A lone lysine stands out on one helical face of Doc, the bacterial Death on curing toxin: a positive charge on a surface rich in leucines and acidic side chains. Doc is the target here, and the binder is a nanobody.

The target's sequence: MKVIYTEQSLDSLEESLHFLIEEQELPLEKVLAIKTQLLDRADSLVTYSKTGQIEEYLEHLDKEHRRLIEGYFKIIYRIEGELIYITDFFDTRQNPEKMKG

The starting nanobody: EVQLVESGGGVVQPGRSLRLSCAASGFTFSIYSMHWVRQAPGKGLEWIGNIDYRGNTNYNPSLKSLVTISRDDSTNTLYLQMNSLRAEDTAIYYCARSLLLSSKYAGTIDLLDYWGKGTLVTVSS

A model of the two together, with the target as the first chain:
Amino acid sequence: MKVIYTEQSLDSLEESLHFLIEEQELPLEKVLAIKTQLLDRADSLVTYSKTGQIEEYLEHLDKEHRRLIEGYFKIIYRIEGELIYITDFFDTRQNPEKMKG
Amino acid sequence: EVQLVESGGGVVQPGRSLRLSCAASGFTFSIYSMHWVRQAPGKGLEWIGNIDYRGNTNYNPSLKSLVTISRDDSTNTLYLQMNSLRAEDTAIYYCARSLLLSSKYAGTIDLLDYWGKGTLVTVSS
């Protein structure tokens, strides 16, 4: 199994980290820890690819999107053969309709 | 563990060009913004520029005509091309990894979480 980070997922992560620094004014060290935890959790999917539950908000896409929960974030992914596509790092404090598959 | 190893430094004559390399390991290189920073003898750290995961570059305005940053994600290698070297370019050159990918924070050295040990470039006749 191999984890592939889509550009969409990296853009979402960057926007969320910016928000934590700029708007919520979190200490930089905490923001670094949050990023590291999210990336480590997503990388663990190479071993435990089916550990995430089906993400109900994305069922309309009909691609069996799954989610892991890490802090306030959902890590959204789907499995295609031996590839695991990370499609979003979604801050759950946002409107769920912004979640991307 | 995260490792960044710079190479390509040495003694070069003024006016010459030099390419520095940074070998990265222990992390997914292709998704990180990577930076070059230098420190001249007796001076503070000077941010040179970055390259993000999309391949977009940003440069310190005072250096932008002299440097080019590139990356090869297939070999996990960051490059710094320097042209028309001068004595004031004598410095230790560091490769570093950023927490953030945005060019808005490109010049903020505090966001660089892992650094190499540096490679010395001496520009001398």

Every structure and binding change below is computed rather than measured, reflecting how a structure prediction model rates each variant's interface. Each variant alters the working design, the best nanobody so far. Residues are numbered straight along each chain, with no antibody scheme.

## Arg54 and Asp110

What happens with histidine in place of Arg54, in the nanobody's CDR2 loop, and phenylalanine in place of Asp110, in CDR3? The model cannot place the starting design reliably on Doc, so neither residue has known partners.

The pair is predicted to weaken binding. The placement stays uncertain, leaving no contacts to explain why, and the starting design is kept.

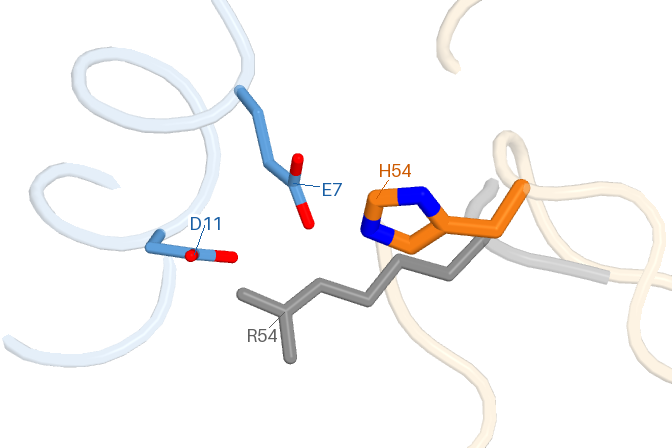
Histidine in place of Arg54 near Doc's Glu7 and Asp11, with the old side chain gray, the new one orange and target residues blue. In every panel, a dashed line is a polar contact in that particular model; the discussion ignores those that don't recur across predictions.

## Tyr32 and Tyr105

How about arginine in place of Tyr32, in CDR1, and valine in place of Tyr105, in CDR3? Neither tyrosine has a contact that can be trusted.

By the model, this variant is less likely to bind. It also finds no settled position on Doc, so the cause is unclear.

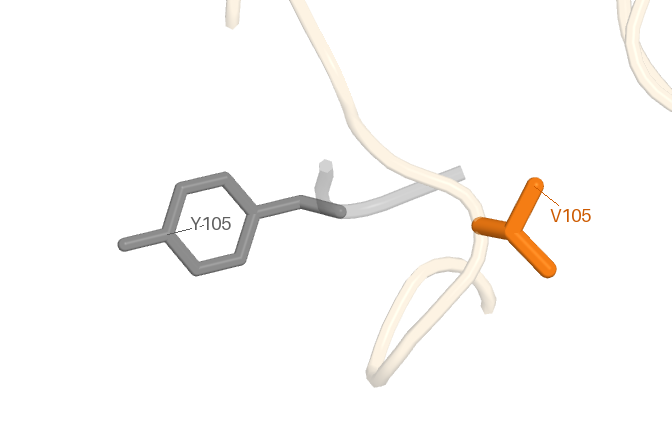
Valine in place of Tyr105, with the old binder laid onto the new pose and no target residue close enough to draw.

## Tyr32 alone

What does asparagine in place of Tyr32 do? It puts a small polar amide where there was a bulky ring with no assignable partner.

The change is predicted to strengthen binding greatly. The nanobody now takes a well-defined position, with Asn32 hydrogen bonding to Lys35, that lone lysine on Doc. The amide oxygen suits lysine's amino group, and the smaller side chain may also let neighboring loops settle. This becomes the working design.

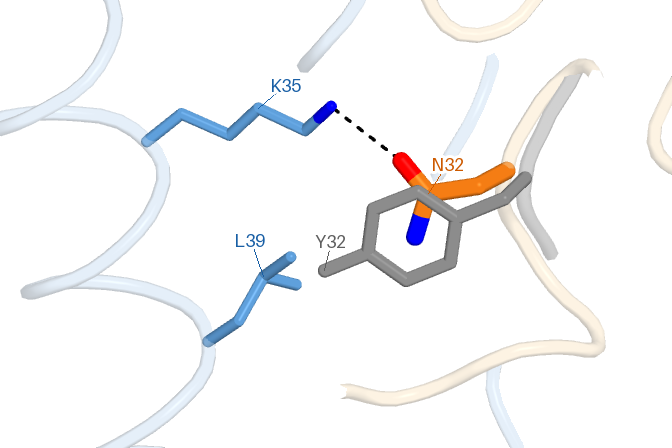
Asparagine in place of Tyr32, with Doc's Lys35 and Leu39.

## Tyr53

How does leucine in place of Tyr53 fare? This CDR2 tyrosine rests against Doc's Leu10 and hydrogen bonds to its Asp11.

Predicted binding weakens. Leucine only grazes Leu10 and cannot make the hydrogen bond, while the nanobody's Ile31 loses touch with Doc's Tyr5. Tyrosine's reach and polar tip probably fit this partly greasy, partly acidic spot better, and it stays.

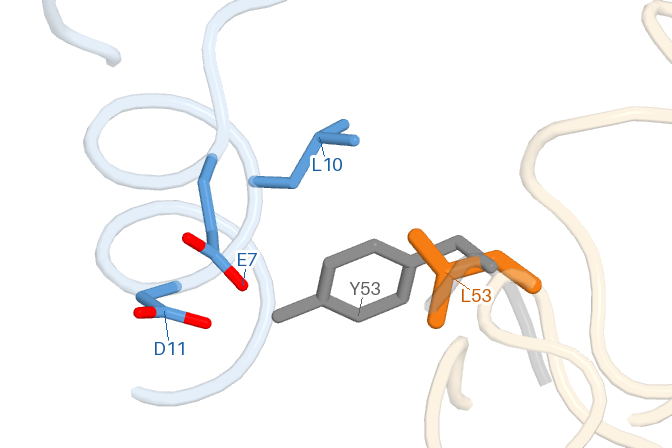
Leucine in place of Tyr53, beside Doc's Glu7, Leu10 and Asp11.

## Thr28

Does serine in place of Thr28 matter? The CDR1 threonine hydrogen bonds to Doc's Asp43, and serine has the same hydroxyl without the methyl.

The variant is about as likely to bind, by the model. Serine makes only faint contact with Asp43, suggesting that the hydrogen bond contributes little. The working design keeps threonine.

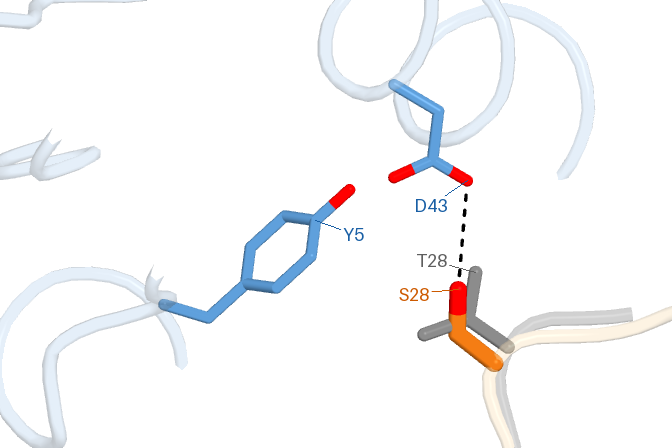
Serine in place of Thr28, near Doc's Tyr5 and Asp43.

## Thr28 and Leu99

What about valine in place of Thr28, the partner of Doc's Asp43, with phenylalanine in place of Leu99? That CDR3 leucine nestles among Doc's Ile21, Leu28, Val31 and Leu32, and its backbone hydrogen bonds to Lys35.

Together they are predicted to weaken binding sharply, and the model no longer places the nanobody with confidence. The ring may be too bulky for the leucine's niche, though valine's share cannot be separated out.

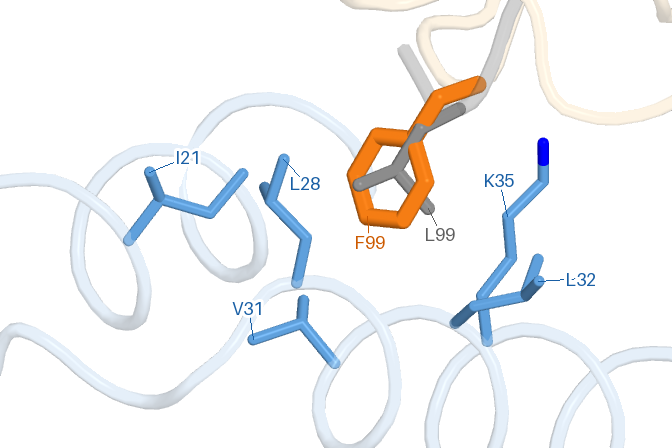
Phenylalanine in place of Leu99, among Doc's Ile21, Leu28, Val31, Leu32 and Lys35.

## Leu101 and Asp113

What follows from histidine in place of Leu101 and valine in place of Asp113, both in CDR3? The leucine lies against Doc's Leu10 and Leu13, with a backbone hydrogen bond to Glu14. The aspartate touches Doc's Leu32.

The model makes this variant far less likely to bind. Histidine keeps the backbone bond and meets Leu13 and Glu14, but leaves Leu10. Valine still touches Leu32, now joined by the nanobody's Tyr114, while Leu99 slips off Doc's Leu28. A polar ring on a greasy patch is a plausible cost, but either change could be responsible.

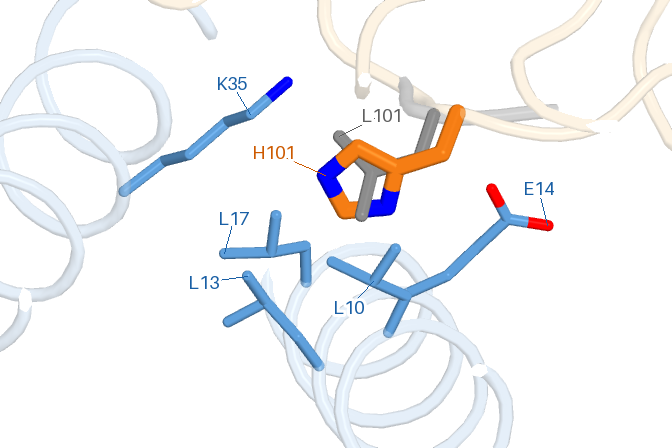
Histidine in place of Leu101, with Doc's Leu10, Leu13, Glu14, Leu17 and Lys35.

## Leu101 and Asp110

And phenylalanine in place of Leu101, with tyrosine in place of Asp110? The leucine covers Doc's Leu10 and Leu13, whereas the aspartate just brushes Doc's Leu28.

This pair is predicted to strengthen binding, and both changes enter the working design. Phe101 retains the leucine's contacts and also presses against Doc's Glu14 and Lys35. Tyr110 hydrogen bonds to Doc's Glu22, although the nanobody's Leu111 parts from Leu28. The larger ring at 101 may fill its space better, but this variant alone cannot assign the credit.

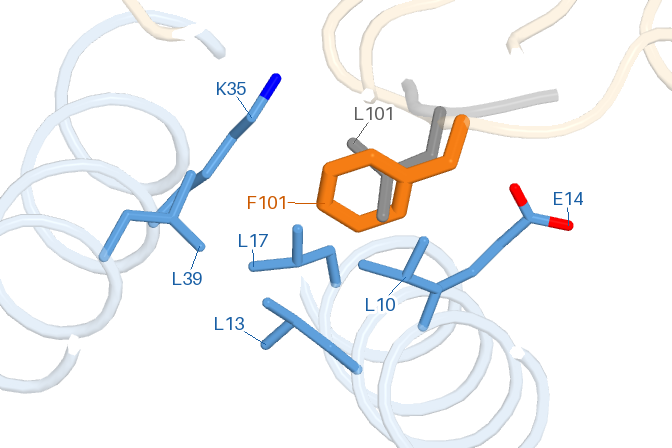
Phenylalanine in place of Leu101, with Doc's Leu10, Leu13, Glu14, Leu17, Lys35 and Leu39.

## Ser102 and Asp113

What comes of aspartate in place of Ser102 and glycine in place of Asp113? The CDR3 serine hydrogen bonds to Doc's Glu14 through both backbone and side chain, and Asp113 now leans on Doc's Leu28 and Leu32.

Modelled binding weakens greatly. Asp102 keeps only the backbone bond and brings negative charge close to Doc's Asp11 and Glu14, which probably repel it. Glycine hardly reaches the leucines, a possible further cost. Elsewhere in the nanobody, Tyr114 picks up Leu32 and Tyr105 loses Glu14.

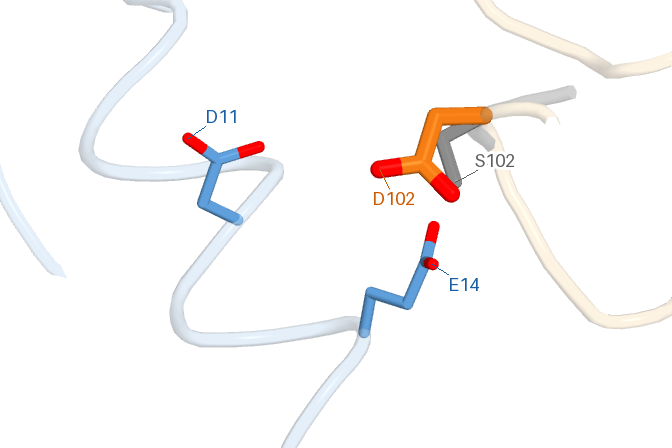
Aspartate in place of Ser102, beside Doc's Asp11 and Glu14.

## Ser98 and Ser102

How does CDR3 respond to leucine in place of Ser98 and histidine in place of Ser102? The backbone of Ser98 hydrogen bonds to Doc's Lys35, while Ser102 holds Doc's Glu14.

The result is much less likely to bind, by the model, and has no dependable pose. Bulkier side chains may crowd the loop, but there are no contacts to confirm it.

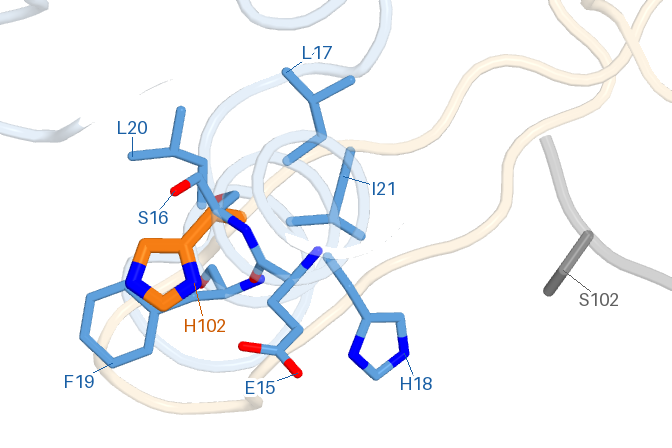
Histidine in place of Ser102, with the variant laid onto the earlier design's pose and Doc's Glu15 through Ile21 drawn.

## Tyr110

What is the effect of glycine in place of Tyr110, whose contact is a hydrogen bond to Doc's Glu22?

Predicted binding is essentially unchanged. Glycine gives up that bond and merely skims Doc's Leu28. The tyrosine therefore looks dispensable, pointing to Phe101 as the likelier source of their joint gain. The working design retains Tyr110.

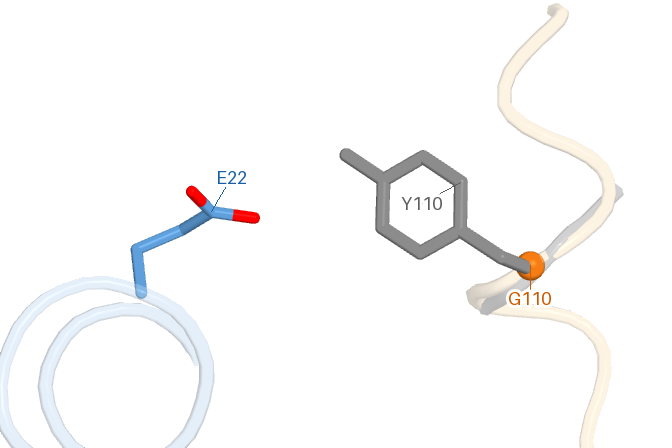
Glycine in place of Tyr110, with Doc's Glu22.

## Tyr53 and Phe101

What if the nanobody has valine in place of Tyr53 and aspartate in place of Phe101? The tyrosine now lies against Doc's Glu7 and Leu10, and the phenylalanine against its Leu10, Leu13, Glu14 and Lys35.

These changes are predicted to weaken binding severely, and the pose becomes uncertain. Burying a carboxylate beside leucines and a glutamate is probably costly, and losing the tyrosine may add to it.

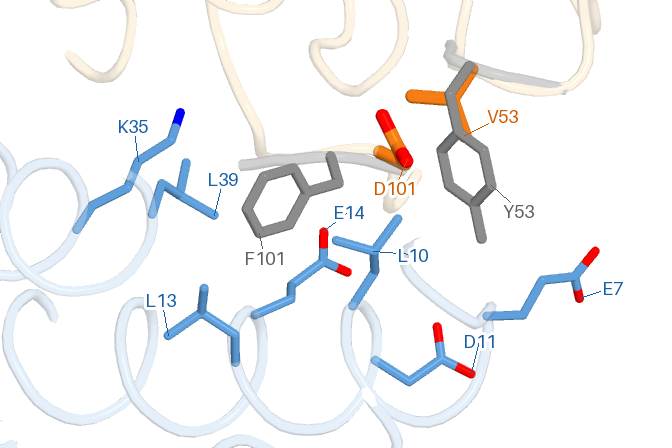
Aspartate in place of Phe101 and valine in place of Tyr53, laid onto the earlier design's pose near Doc residues including Glu7, Leu10, Leu13 and Glu14.

## Ser102 alone

How does isoleucine in place of Ser102 turn out? A branched hydrocarbon replaces the small side chain that hydrogen bonds to Doc's Glu14.

By the model, binding becomes far less likely. Isoleucine touches Glu14 and preserves the backbone bond, but the side-chain bond is gone. With nothing else changed, this suggests that the glutamate needs a small hydrogen bond donor, and that packing is no substitute.

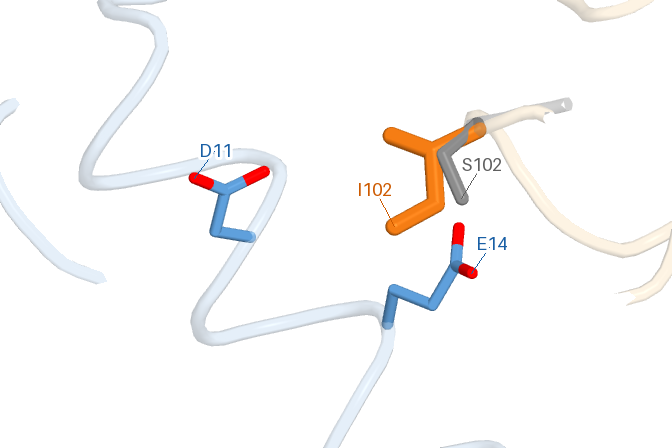
Isoleucine in place of Ser102, next to Doc's Asp11 and Glu14.

## Tyr53 and Phe101 again

What about histidine in place of Tyr53 and leucine in place of Phe101? Both existing rings touch Doc's Leu10, with the tyrosine extending to Glu7 and the phenylalanine to Leu13, Glu14 and Lys35.

The combination is predicted to weaken binding. Histidine stays on Leu10 and hydrogen bonds to Glu7, but leucine lacks the ring's packing against Glu14 and Lys35. The nanobody's Leu100 and Leu111 gain Doc's Ile21 and Leu28 respectively, while Tyr110 releases Doc's Glu22. This fits a preference for phenylalanine at 101, though histidine may contribute.

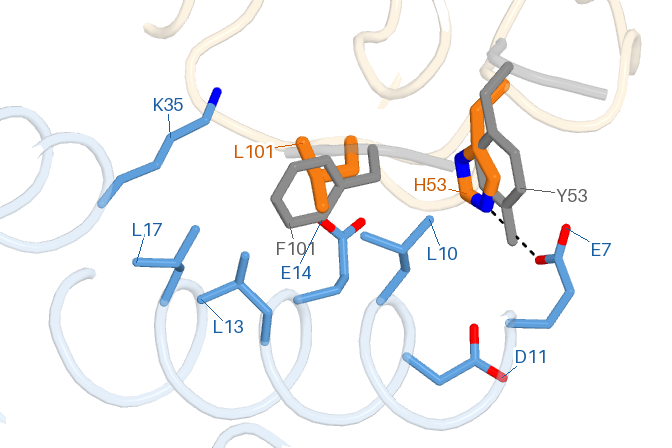
Leucine in place of Phe101 and histidine in place of Tyr53, with Doc residues including Glu7, Leu10, Glu14 and Lys35.

## Leu99 alone

What does proline in place of Leu99 do? The leucine occupies the cluster formed by Doc's Ile21, Leu28, Val31 and Leu32.

Predicted binding weakens dramatically. Proline keeps the backbone bond to Doc's Lys35 but none of that packing. The nanobody's Ser98 also loses its bond to Lys35, and Ile31 leaves Doc's Tyr5. Proline seems too short for the cluster, and its rigidity may distort the loop.

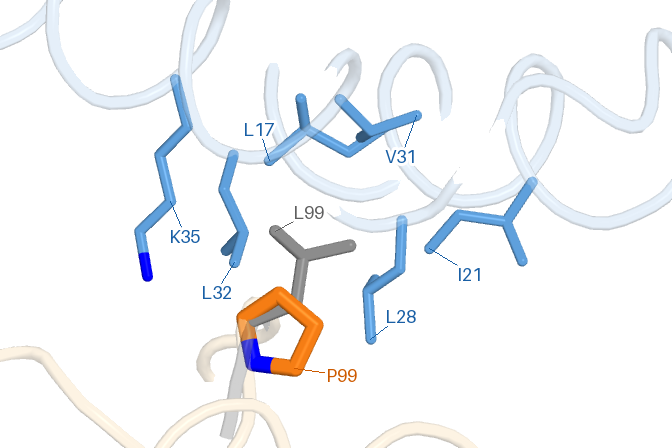
Proline in place of Leu99, with Doc's Leu17, Ile21, Leu28, Val31, Leu32 and Lys35.

## Phe101 alone

How about threonine in place of Phe101, the ring set among Doc's Leu10, Leu13, Glu14 and Lys35?

The model rates this variant far less likely to bind. Threonine adds a side-chain hydrogen bond to Glu14 but forfeits the ring's packing. Nearby, the nanobody's Tyr53 and Leu99 lose Doc's Glu7 and Ile21, its Leu100 and Leu111 gain Doc's Ile21 and Leu28, and its Arg97 no longer sits by the like-charged Lys35. Apparently none of the gains repays the lost hydrophobic contact.

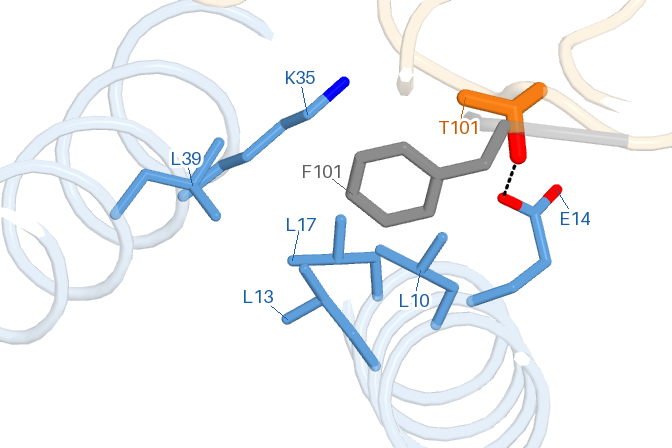
Threonine in place of Phe101, with Doc's Leu10, Leu13, Glu14, Leu17, Lys35 and Leu39.

## Ser102 and Asp113 again

What do positive charges do, with lysine in place of Ser102 and arginine in place of Asp113? The serine bonds to Doc's Glu14, and the aspartate rests on its Leu28 and Leu32.

They are predicted to weaken binding by a wide margin. Lysine forms a salt bridge with Doc's Asp11 and lies along Glu14, yet lacks serine's side-chain bond. Arginine touches only Leu28, the nanobody's Tyr114 takes up Leu32, and its Asn32 and Ser98 both lose their bonds to Doc's Lys35. The salt bridge seemingly cannot offset those lost hydrogen bonds, whichever change is more at fault.

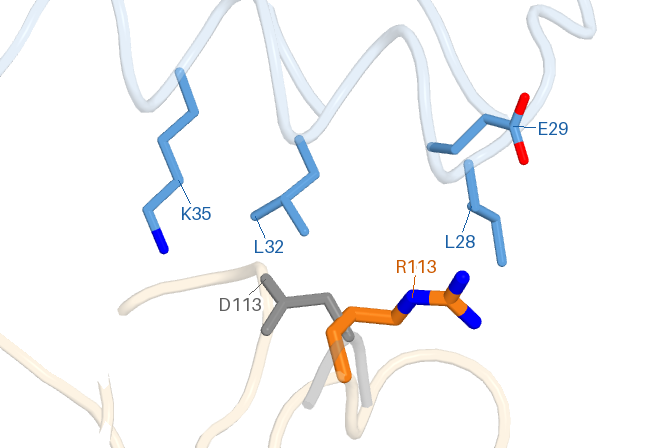
Arginine in place of Asp113, near Doc's Leu28, Glu29, Leu32 and Lys35.

## Leu99 again

What happens with aspartate in place of Leu99? It branches much like the leucine that sits among Doc's Ile21, Leu28, Val31 and Leu32, but carries a charge.

This variant is much less likely to bind, by the model, which finds no convincing placement. A charged group probably cannot afford to shed its water in so oily a niche. Leucine stays.

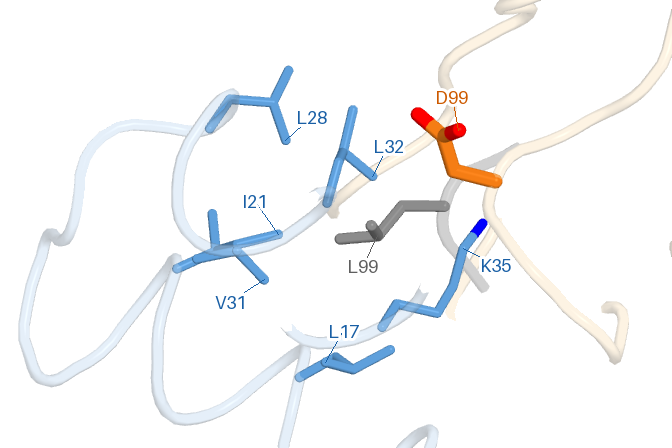
Aspartate in place of Leu99, with Doc's Leu17, Ile21, Leu28, Val31, Leu32 and Lys35.

## What Doc wants

The best design has asparagine in place of Tyr32, phenylalanine in place of Leu101 and tyrosine in place of Asp110. By the model, it is far more likely to bind than the start, and its interface is confidently predicted.

Its sequence: EVQLVESGGGVVQPGRSLRLSCAASGFTFSINSMHWVRQAPGKGLEWIGNIDYRGNTNYNPSLKSLVTISRDDSTNTLYLQMNSLRAEDTAIYYCARSLLFSSKYAGTIYLLDYWGKGTLVTVSS

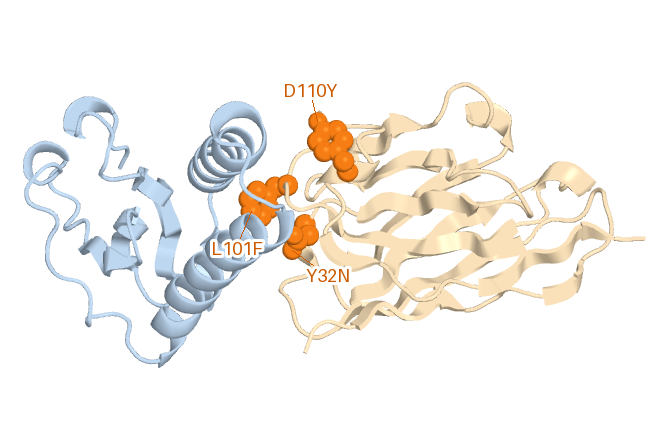
The whole final complex, with Doc pale blue, the nanobody pale orange and side chains that differ from the start as orange spheres.

The predictions favor an interface carried by a short stretch of the nanobody's CDR3. They favor leucine at 99 for Doc's Ile21, Leu28, Val31 and Leu32, a large hydrophobic ring at 101 over Doc's Leu10 and Leu13, and serine's small hydroxyl at 102 for Doc's Glu14. Doc's Lys35 is best met with neutral hydrogen bond acceptors, supplied by asparagine at 32 and the backbone at 98 and 99. Tyrosine is the preferred residue of those tried at 53, while 28 tolerates serine and 110 tolerates glycine.

The same predictions argue against polar, charged or shortened side chains at 99 and 101, and against bulk or charge at 102. A new hydrogen bond or salt bridge is not expected to help if it costs the hydrophobic packing or the existing bonds to Doc's Glu14 and Lys35.